Researcher: The target is a TonB C-terminal domain-containing protein from Weeksellaceae: MKKILLFILLTTISTFCFSQESVKYPIFPGCNKYKTNEELSKCFSEKLWYELNDQTQDSSEDFFKENKSVHELTLYFTVKKDGKVTNYSFSNDSDALISTTYLKRISKVFKYYEQKGKKIIPASENNKYKDFTITFKVKYKG

The starting design is a 65-residue minibinder: MSKYGFFPPGPDDDAFTEEQAELIRKAFKDPKLRKLALEFLKDNPDQYEDYPKRKKVVEEALAEQ

The predicted pose of the binder on its target:
Amino acid sequence: MKKILLFILLTTISTFCFSQESVKYPIFPGCNKYKTNEELSKCFSEKLWYELNDQTQDSSEDFFKENKSVHELTLYFTVKKDGKVTNYSFSNDSDALISTTYLKRISKVFKYYEQKGKKIIPASENNKYKDFTITFKVKYKG
Amino acid sequence: MSKYGFFPPGPDDDAFTEEQAELIRKAFKDPKLRKLALEFLKDNPDQYEDYPKRKKVVEEALAEQ
């Protein structure tokens, strides 16, 4: 009962956050099977992170315990309605050199997928493609 | 201070402020960041396609050094 109730609560909260938006989240190649914005955004982030060579980052268990200095980047990029990715950016709170380095790597991932014919399916609303800006958070040990 | 950093996201240039423009000019005084930005823009020439105010500030800041 408690575990089931907690699971339902967490799922419900996430669903509400994404389902309040009328725009369907962009679909990264390999995420087509998912239907909700929560699932699509999670799949997008996980696949992009994997391409950035984060697969050796073990569920890293406990970096708050062993790492006294944890840094976060907030990166932005826009998936255009034609499937191209532009408008790469980062927040004022993000380190500019590290953010630009990550954005350069991210742009190379998207270009590689485009060259292989594996395009991102753009965000859509009422069967029309729309530009959509993705927020991508990166945590790293400094 | 603005929430947006060096390359602020946004649907249009109307959200682009003089505060952000000054932050970009200041950021491009760092030679390491200038080099990375020039490399990025060479590889991503359409970065500012829809953002002419932003484009002008960035191009002028990169040209000043």

How does it sit?

Modeller: All structures and outcomes here are computed, and none is measured. The binder's opening loop hydrogen-bonds along target residues S89, F90 and N92. Its second helix lays L33 and L36 against target L97, and F40 against Y88, L103 and K104, while E39 forms a salt bridge with K104. Further along, binder D43 and N44 reach target K111, Q47 and Y51 meet N87, and D50 pairs with K80.

Researcher: With that as the baseline, what happens with F40Y and Y51F together?

Modeller: The variant ranks far lower. Binder F40 loses its defined seat and Y51F removes a hydroxyl that could bond to target N87, but with no reliable pose for the complex, neither mutation can be singled out.

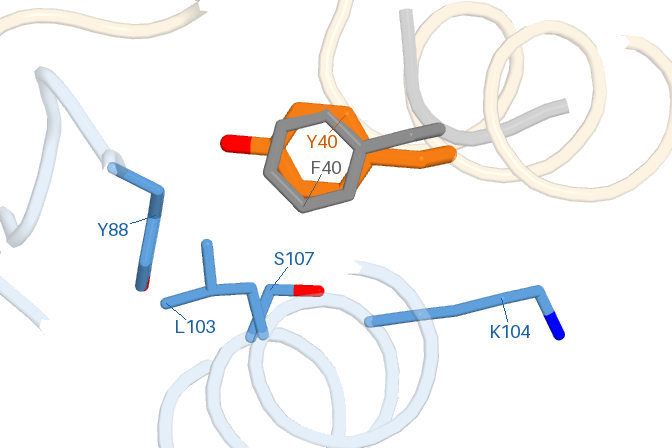
F40Y near target Y88, L103, K104 and S107, with the old side chain gray, the new one orange and target residues blue. Each close-up shows one of several predicted models, with close polar atoms joined by dashes; the text follows the consensus of the predictions, so the two can differ.

Researcher: What about Q47Y, in the loop after the second helix?

Modeller: It is a large predicted loss. Glutamine hydrogen-bonds to the backbone of target N87 and Y88. Tyrosine still lies against both but bonds only to Y88, which suggests that a ring cannot replace the amide, a donor and acceptor in one.

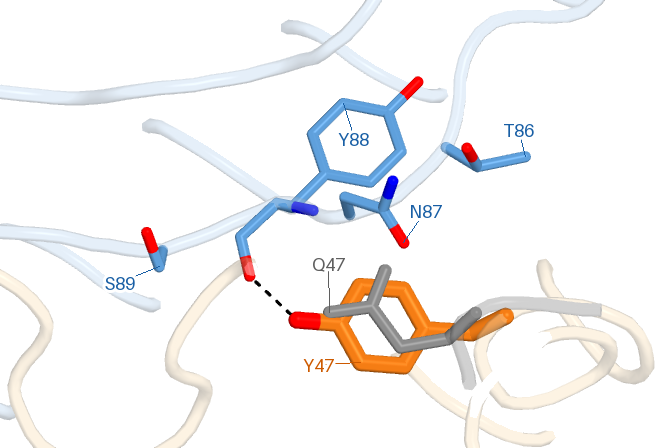
Q47Y with target T86, N87, Y88 and S89.

Researcher: And G10F with N44H, both in loops?

Modeller: Together they are predicted to impair binding severely. Binder G10 grazes target N87, whereas phenylalanine finds no lasting partner. Histidine trades N44's hydrogen bond to target K111 for packing on Y88 and S107, and the D50 salt bridge disappears. Either mutation could be responsible.

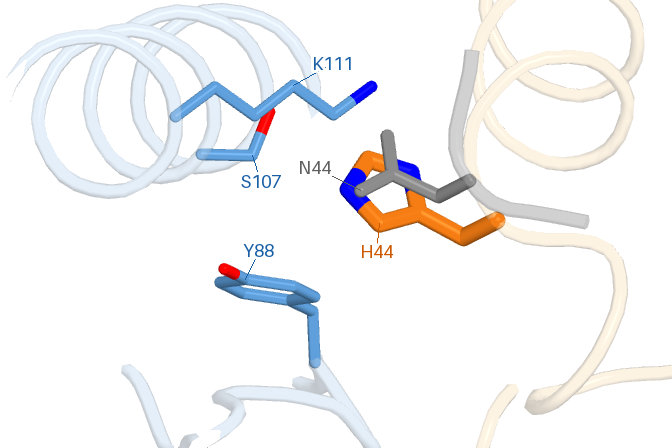
N44H beside target Y88, S107 and K111.

Researcher: How do Y4S and D46T fare?

Modeller: The ranking is about the same. Serine, like tyrosine, only brushes target F90, S91 and N92. Threonine turns a faint contact with target T86 into a hydrogen bond involving the backbone, without evident benefit.

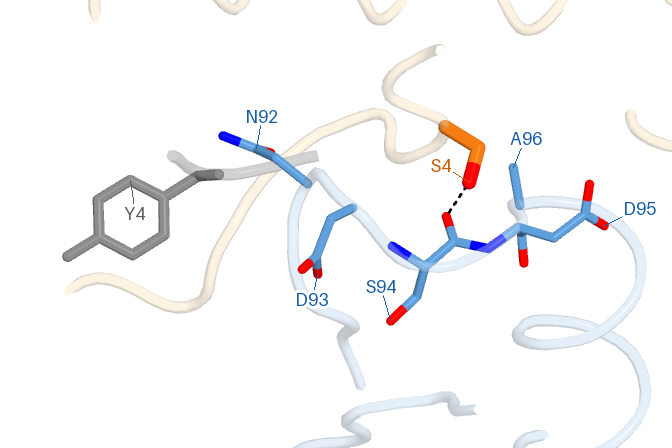
Y4S near target N92 through A96, with the old binder laid onto the new pose.

Researcher: What does D43V do at the end of the second helix?

Modeller: It is predicted to destabilize the complex greatly. The baseline's backbone hydrogen bond to target K111 gives way to an uncertain pose. Valine may suit the helix poorly, and it removes a negative charge near target lysines.

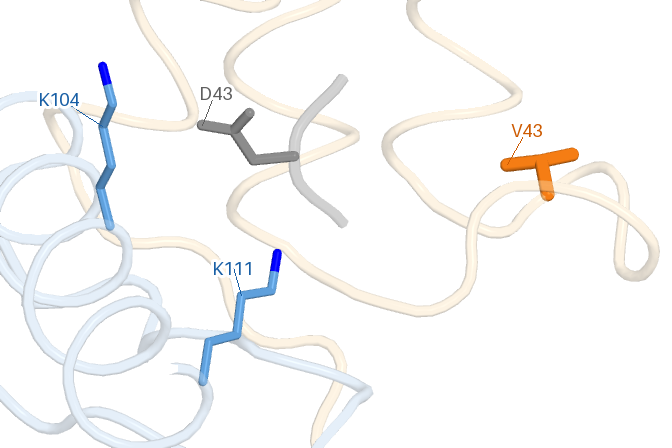
D43V near target K104 and K111, with the variant laid onto the earlier pose.

Researcher: Suppose the only mutation is Y51H?

Modeller: That ranks level with the baseline. Tyrosine packs and hydrogen-bonds against target N87, while histidine hardly reaches it, and binder F7 slips off Y88. Those contacts appear dispensable.

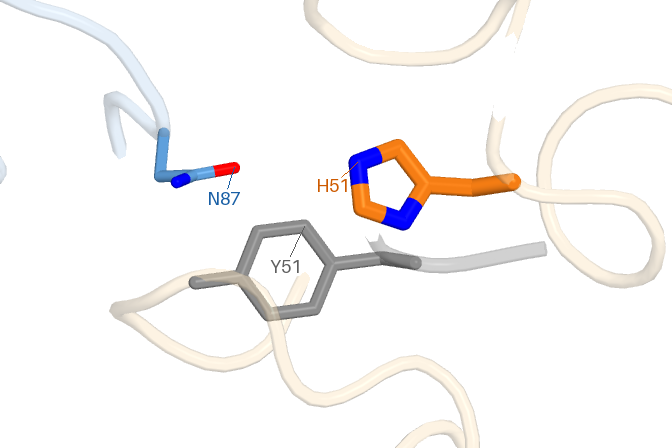
Y51H and target N87.

Researcher: What about L23N, in the first helix?

Modeller: Predicted binding is essentially unchanged. Leucine only skims target N92 and asparagine makes no steady contact, so there seems little to lose. Binder F7 gains packing on target F90.

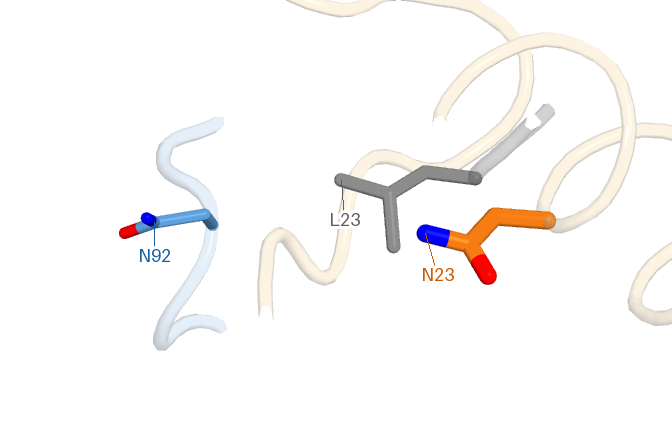
L23N and target N92.

Researcher: And F40G?

Modeller: This variant is expected to be a much weaker binder. Glycine removes the ring that rests on target Y88, L103 and K104, and no dependable pose emerges. It probably leaves a cavity, and may loosen the helix too.

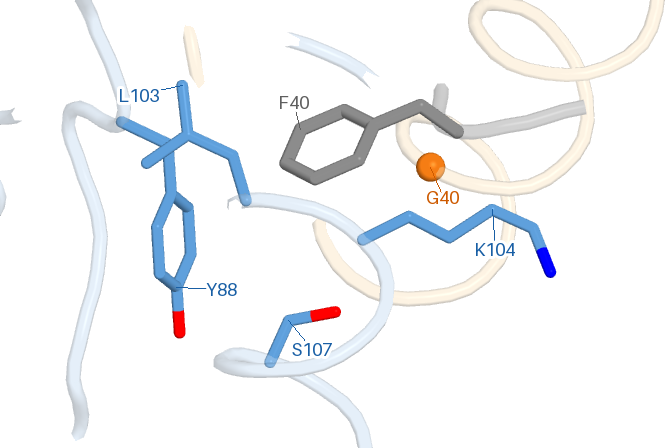
F40G with target Y88, L103, K104 and S107.

Researcher: What does F40Y do alone?

Modeller: It ranks far lower, again without a settled pose, so this mutation is damaging even without Y51F. Tyrosine adds only a hydroxyl, which suggests that the site around target Y88 and L103 lacks either room or a partner for it.

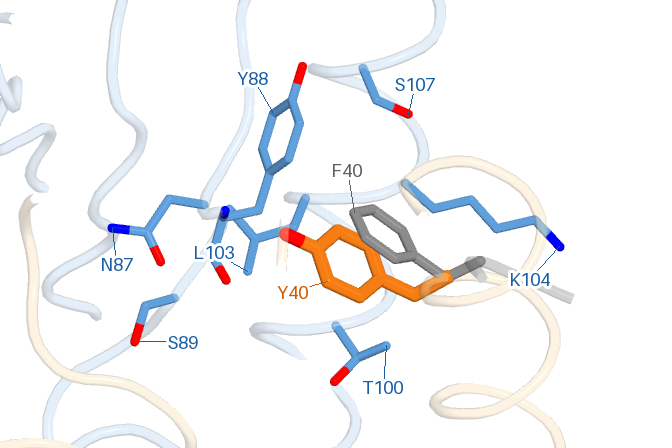
F40Y near target Y88, L103, K104 and S107, with the variant laid onto the earlier pose.

Researcher: And F40E at the same position?

Modeller: The predicted loss is large, and the pose unresolved. Although target K104 is close, phenylalanine's seat is largely hydrophobic, and burying a carboxylate there would probably be costly.

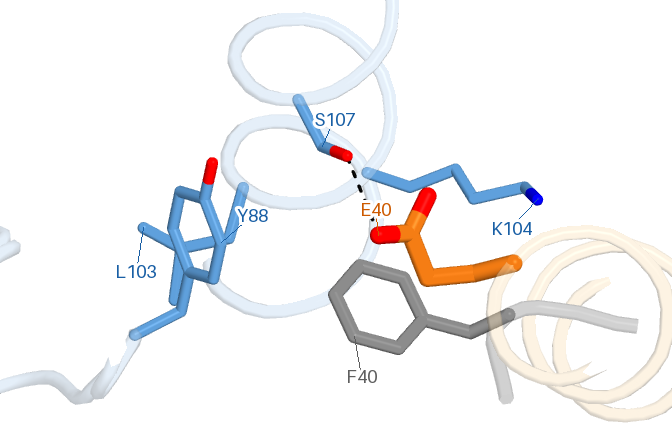
F40E with target Y88, L103, K104 and S107.

Researcher: How about F7P in the opening loop?

Modeller: The rank hardly moves. Proline gives up F7's contacts with target Y88 and S89 and just grazes Y76. Binder G5 loses its bond to F90, while Q47 gains a backbone-to-backbone bond with N87, which may compensate.

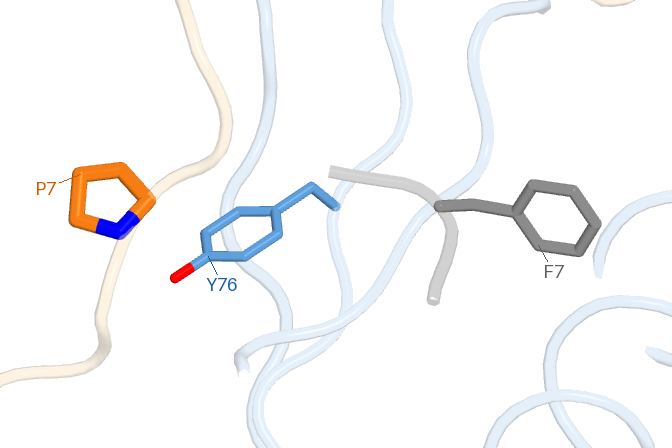
F7P near target Y76, with the old binder laid onto the new pose.

Researcher: What comes of D30E, between the helices?

Modeller: There is no appreciable predicted change. Aspartate sits at the fringe of target L97, and the longer glutamate keeps the charge without finding a regular partner.

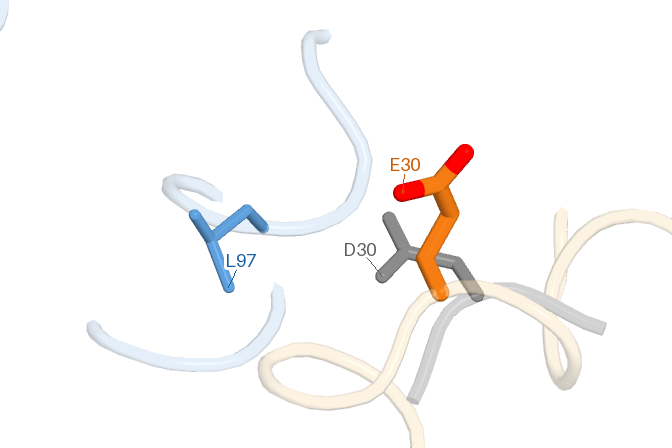
D30E and target L97.

Researcher: And Y4T?

Modeller: It ranks alongside the baseline. Where tyrosine makes only glancing contact, threonine forms a backbone hydrogen bond with target N92, but binder S2 and K3 lose theirs. F7 also shifts from target Y88 to F90, so the loop seems merely to exchange contacts.

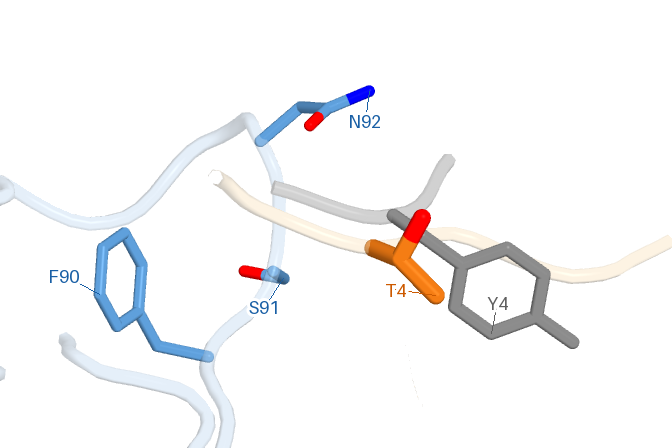
Y4T with target F90, S91 and N92.

Researcher: What about Y4H together with A37I in the second helix?

Modeller: The pair is predicted to improve binding and becomes the baseline. Histidine packs on target Y76, unlike the tyrosine it replaces, and isoleucine just reaches T100, where alanine has no steady contact. Binder L36 gains target T101 and D46 bonds to T86, although F7's packing on Y88 and S89 and the D50 salt bridge go. The credit cannot be divided between the mutations.

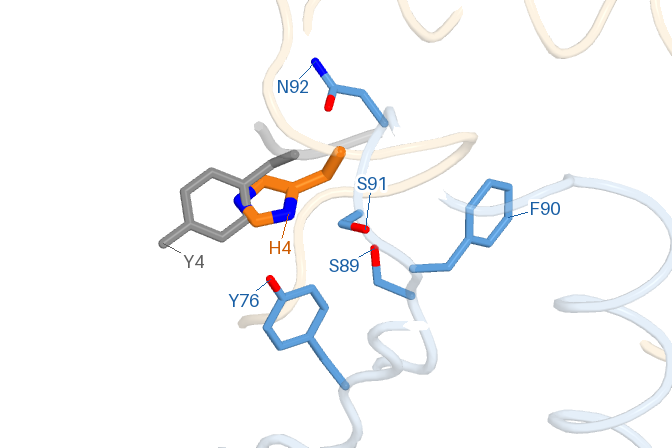
Y4H with target Y76 and S89 through N92.

Researcher: On that baseline, what does L23R do?

Modeller: It ranks higher and is carried forward. Leucine has no steady target contact here, and arginine only brushes N92, which hardly explains the result. The effect may be indirect, since binder F6 now packs on target A96 and K32 forms a salt bridge with E66.

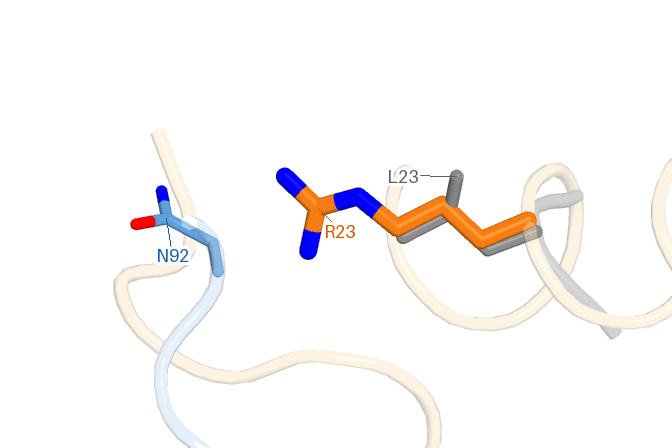
L23R and target N92.

Researcher: How do L33F and L36K fare in the second helix?

Modeller: They are predicted to destabilize the complex substantially. Phenylalanine keeps target A96 and L97 and adds F90. Lysine keeps L97 but replaces packing on T100 and T101 with a hydrogen bond to T101. Binder K3, H4 and F6 lose contacts, while D50, Y51 and R54 gain some. Crowding at 33 or charge at 36 could be the cause.

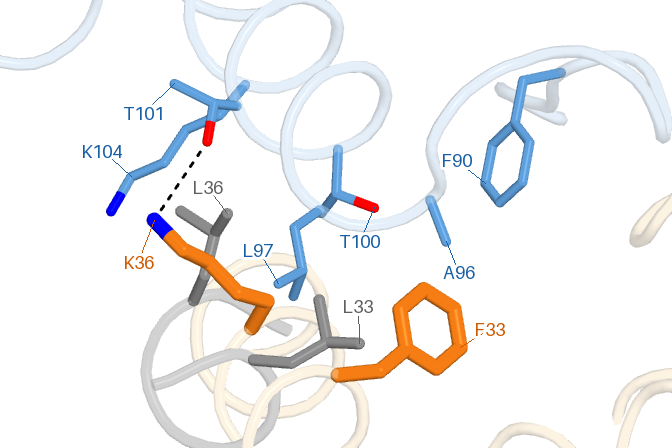
L33F and L36K with target F90, A96, L97, T100, T101 and K104.

Researcher: What about E39D?

Modeller: It is expected to be a weaker binder. The salt bridge to target K104 survives, but binder F7, P9 and K32 lose their links to S89, T78 and E66, while G10 gains one to N87. The shorter side chain may shift the binder to keep its partner.

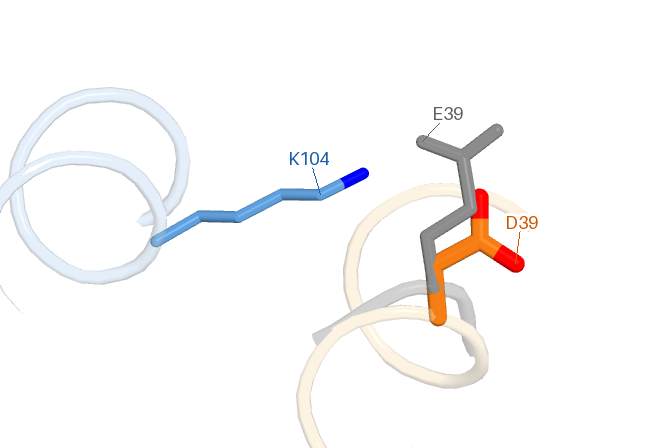
E39D and target K104.

Researcher: And L36F?

Modeller: That is a predicted loss. Leucine fits against target L97, T100 and T101, whereas phenylalanine keeps only L97, and the salt bridge from binder K32 to E66 goes. Leucine's branched shape seems to match this surface better than a flat ring.

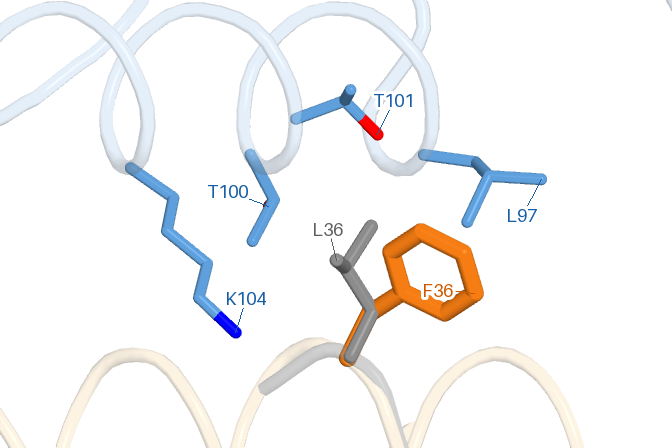
L36F with target L97, T100, T101 and K104.

Researcher: Which design is best overall?

Modeller: The one carrying Y4H, L23R and A37I, which ranks far above the start and has a confidently predicted interface: MSKHGFFPPGPDDDAFTEEQAERIRKAFKDPKLRKLILEFLKDNPDQYEDYPKRKKVVEEALAEQ

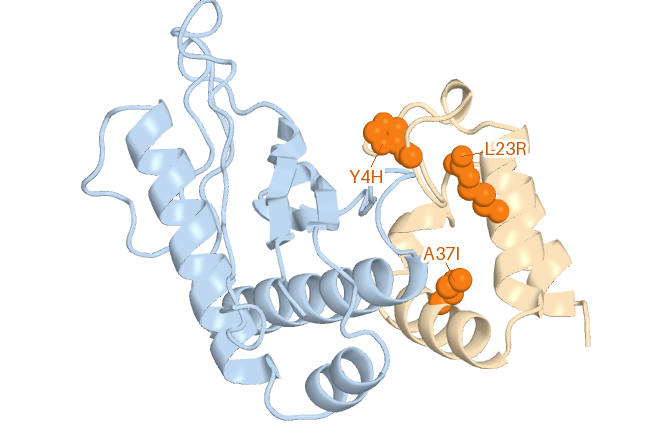
The final complex, with the target pale blue, the binder pale orange and side chains that differ from the start as orange spheres.

Researcher: So what does this target want from a binder?

Modeller: The predictions favor a helix with a well-fitted hydrophobic face: phenylalanine at 40 against target Y88, L103 and K104, and leucines at 33 and 36 around L97. Beside that face they favor glutamate at 39 for target K104, aspartate at 43 near K111, and glutamine at 47 for the backbone of N87 and Y88. Histidine at 4 with isoleucine at 37 is favored as a pair, as is arginine at 23, perhaps indirectly. Positions 7, 30 and 51 tolerate the mutations tried.

They argue against glycine, tyrosine or glutamate at 40, phenylalanine at 36, aspartate at 39, valine at 43 and tyrosine at 47, and against pairing G10F with N44H or L33F with L36K.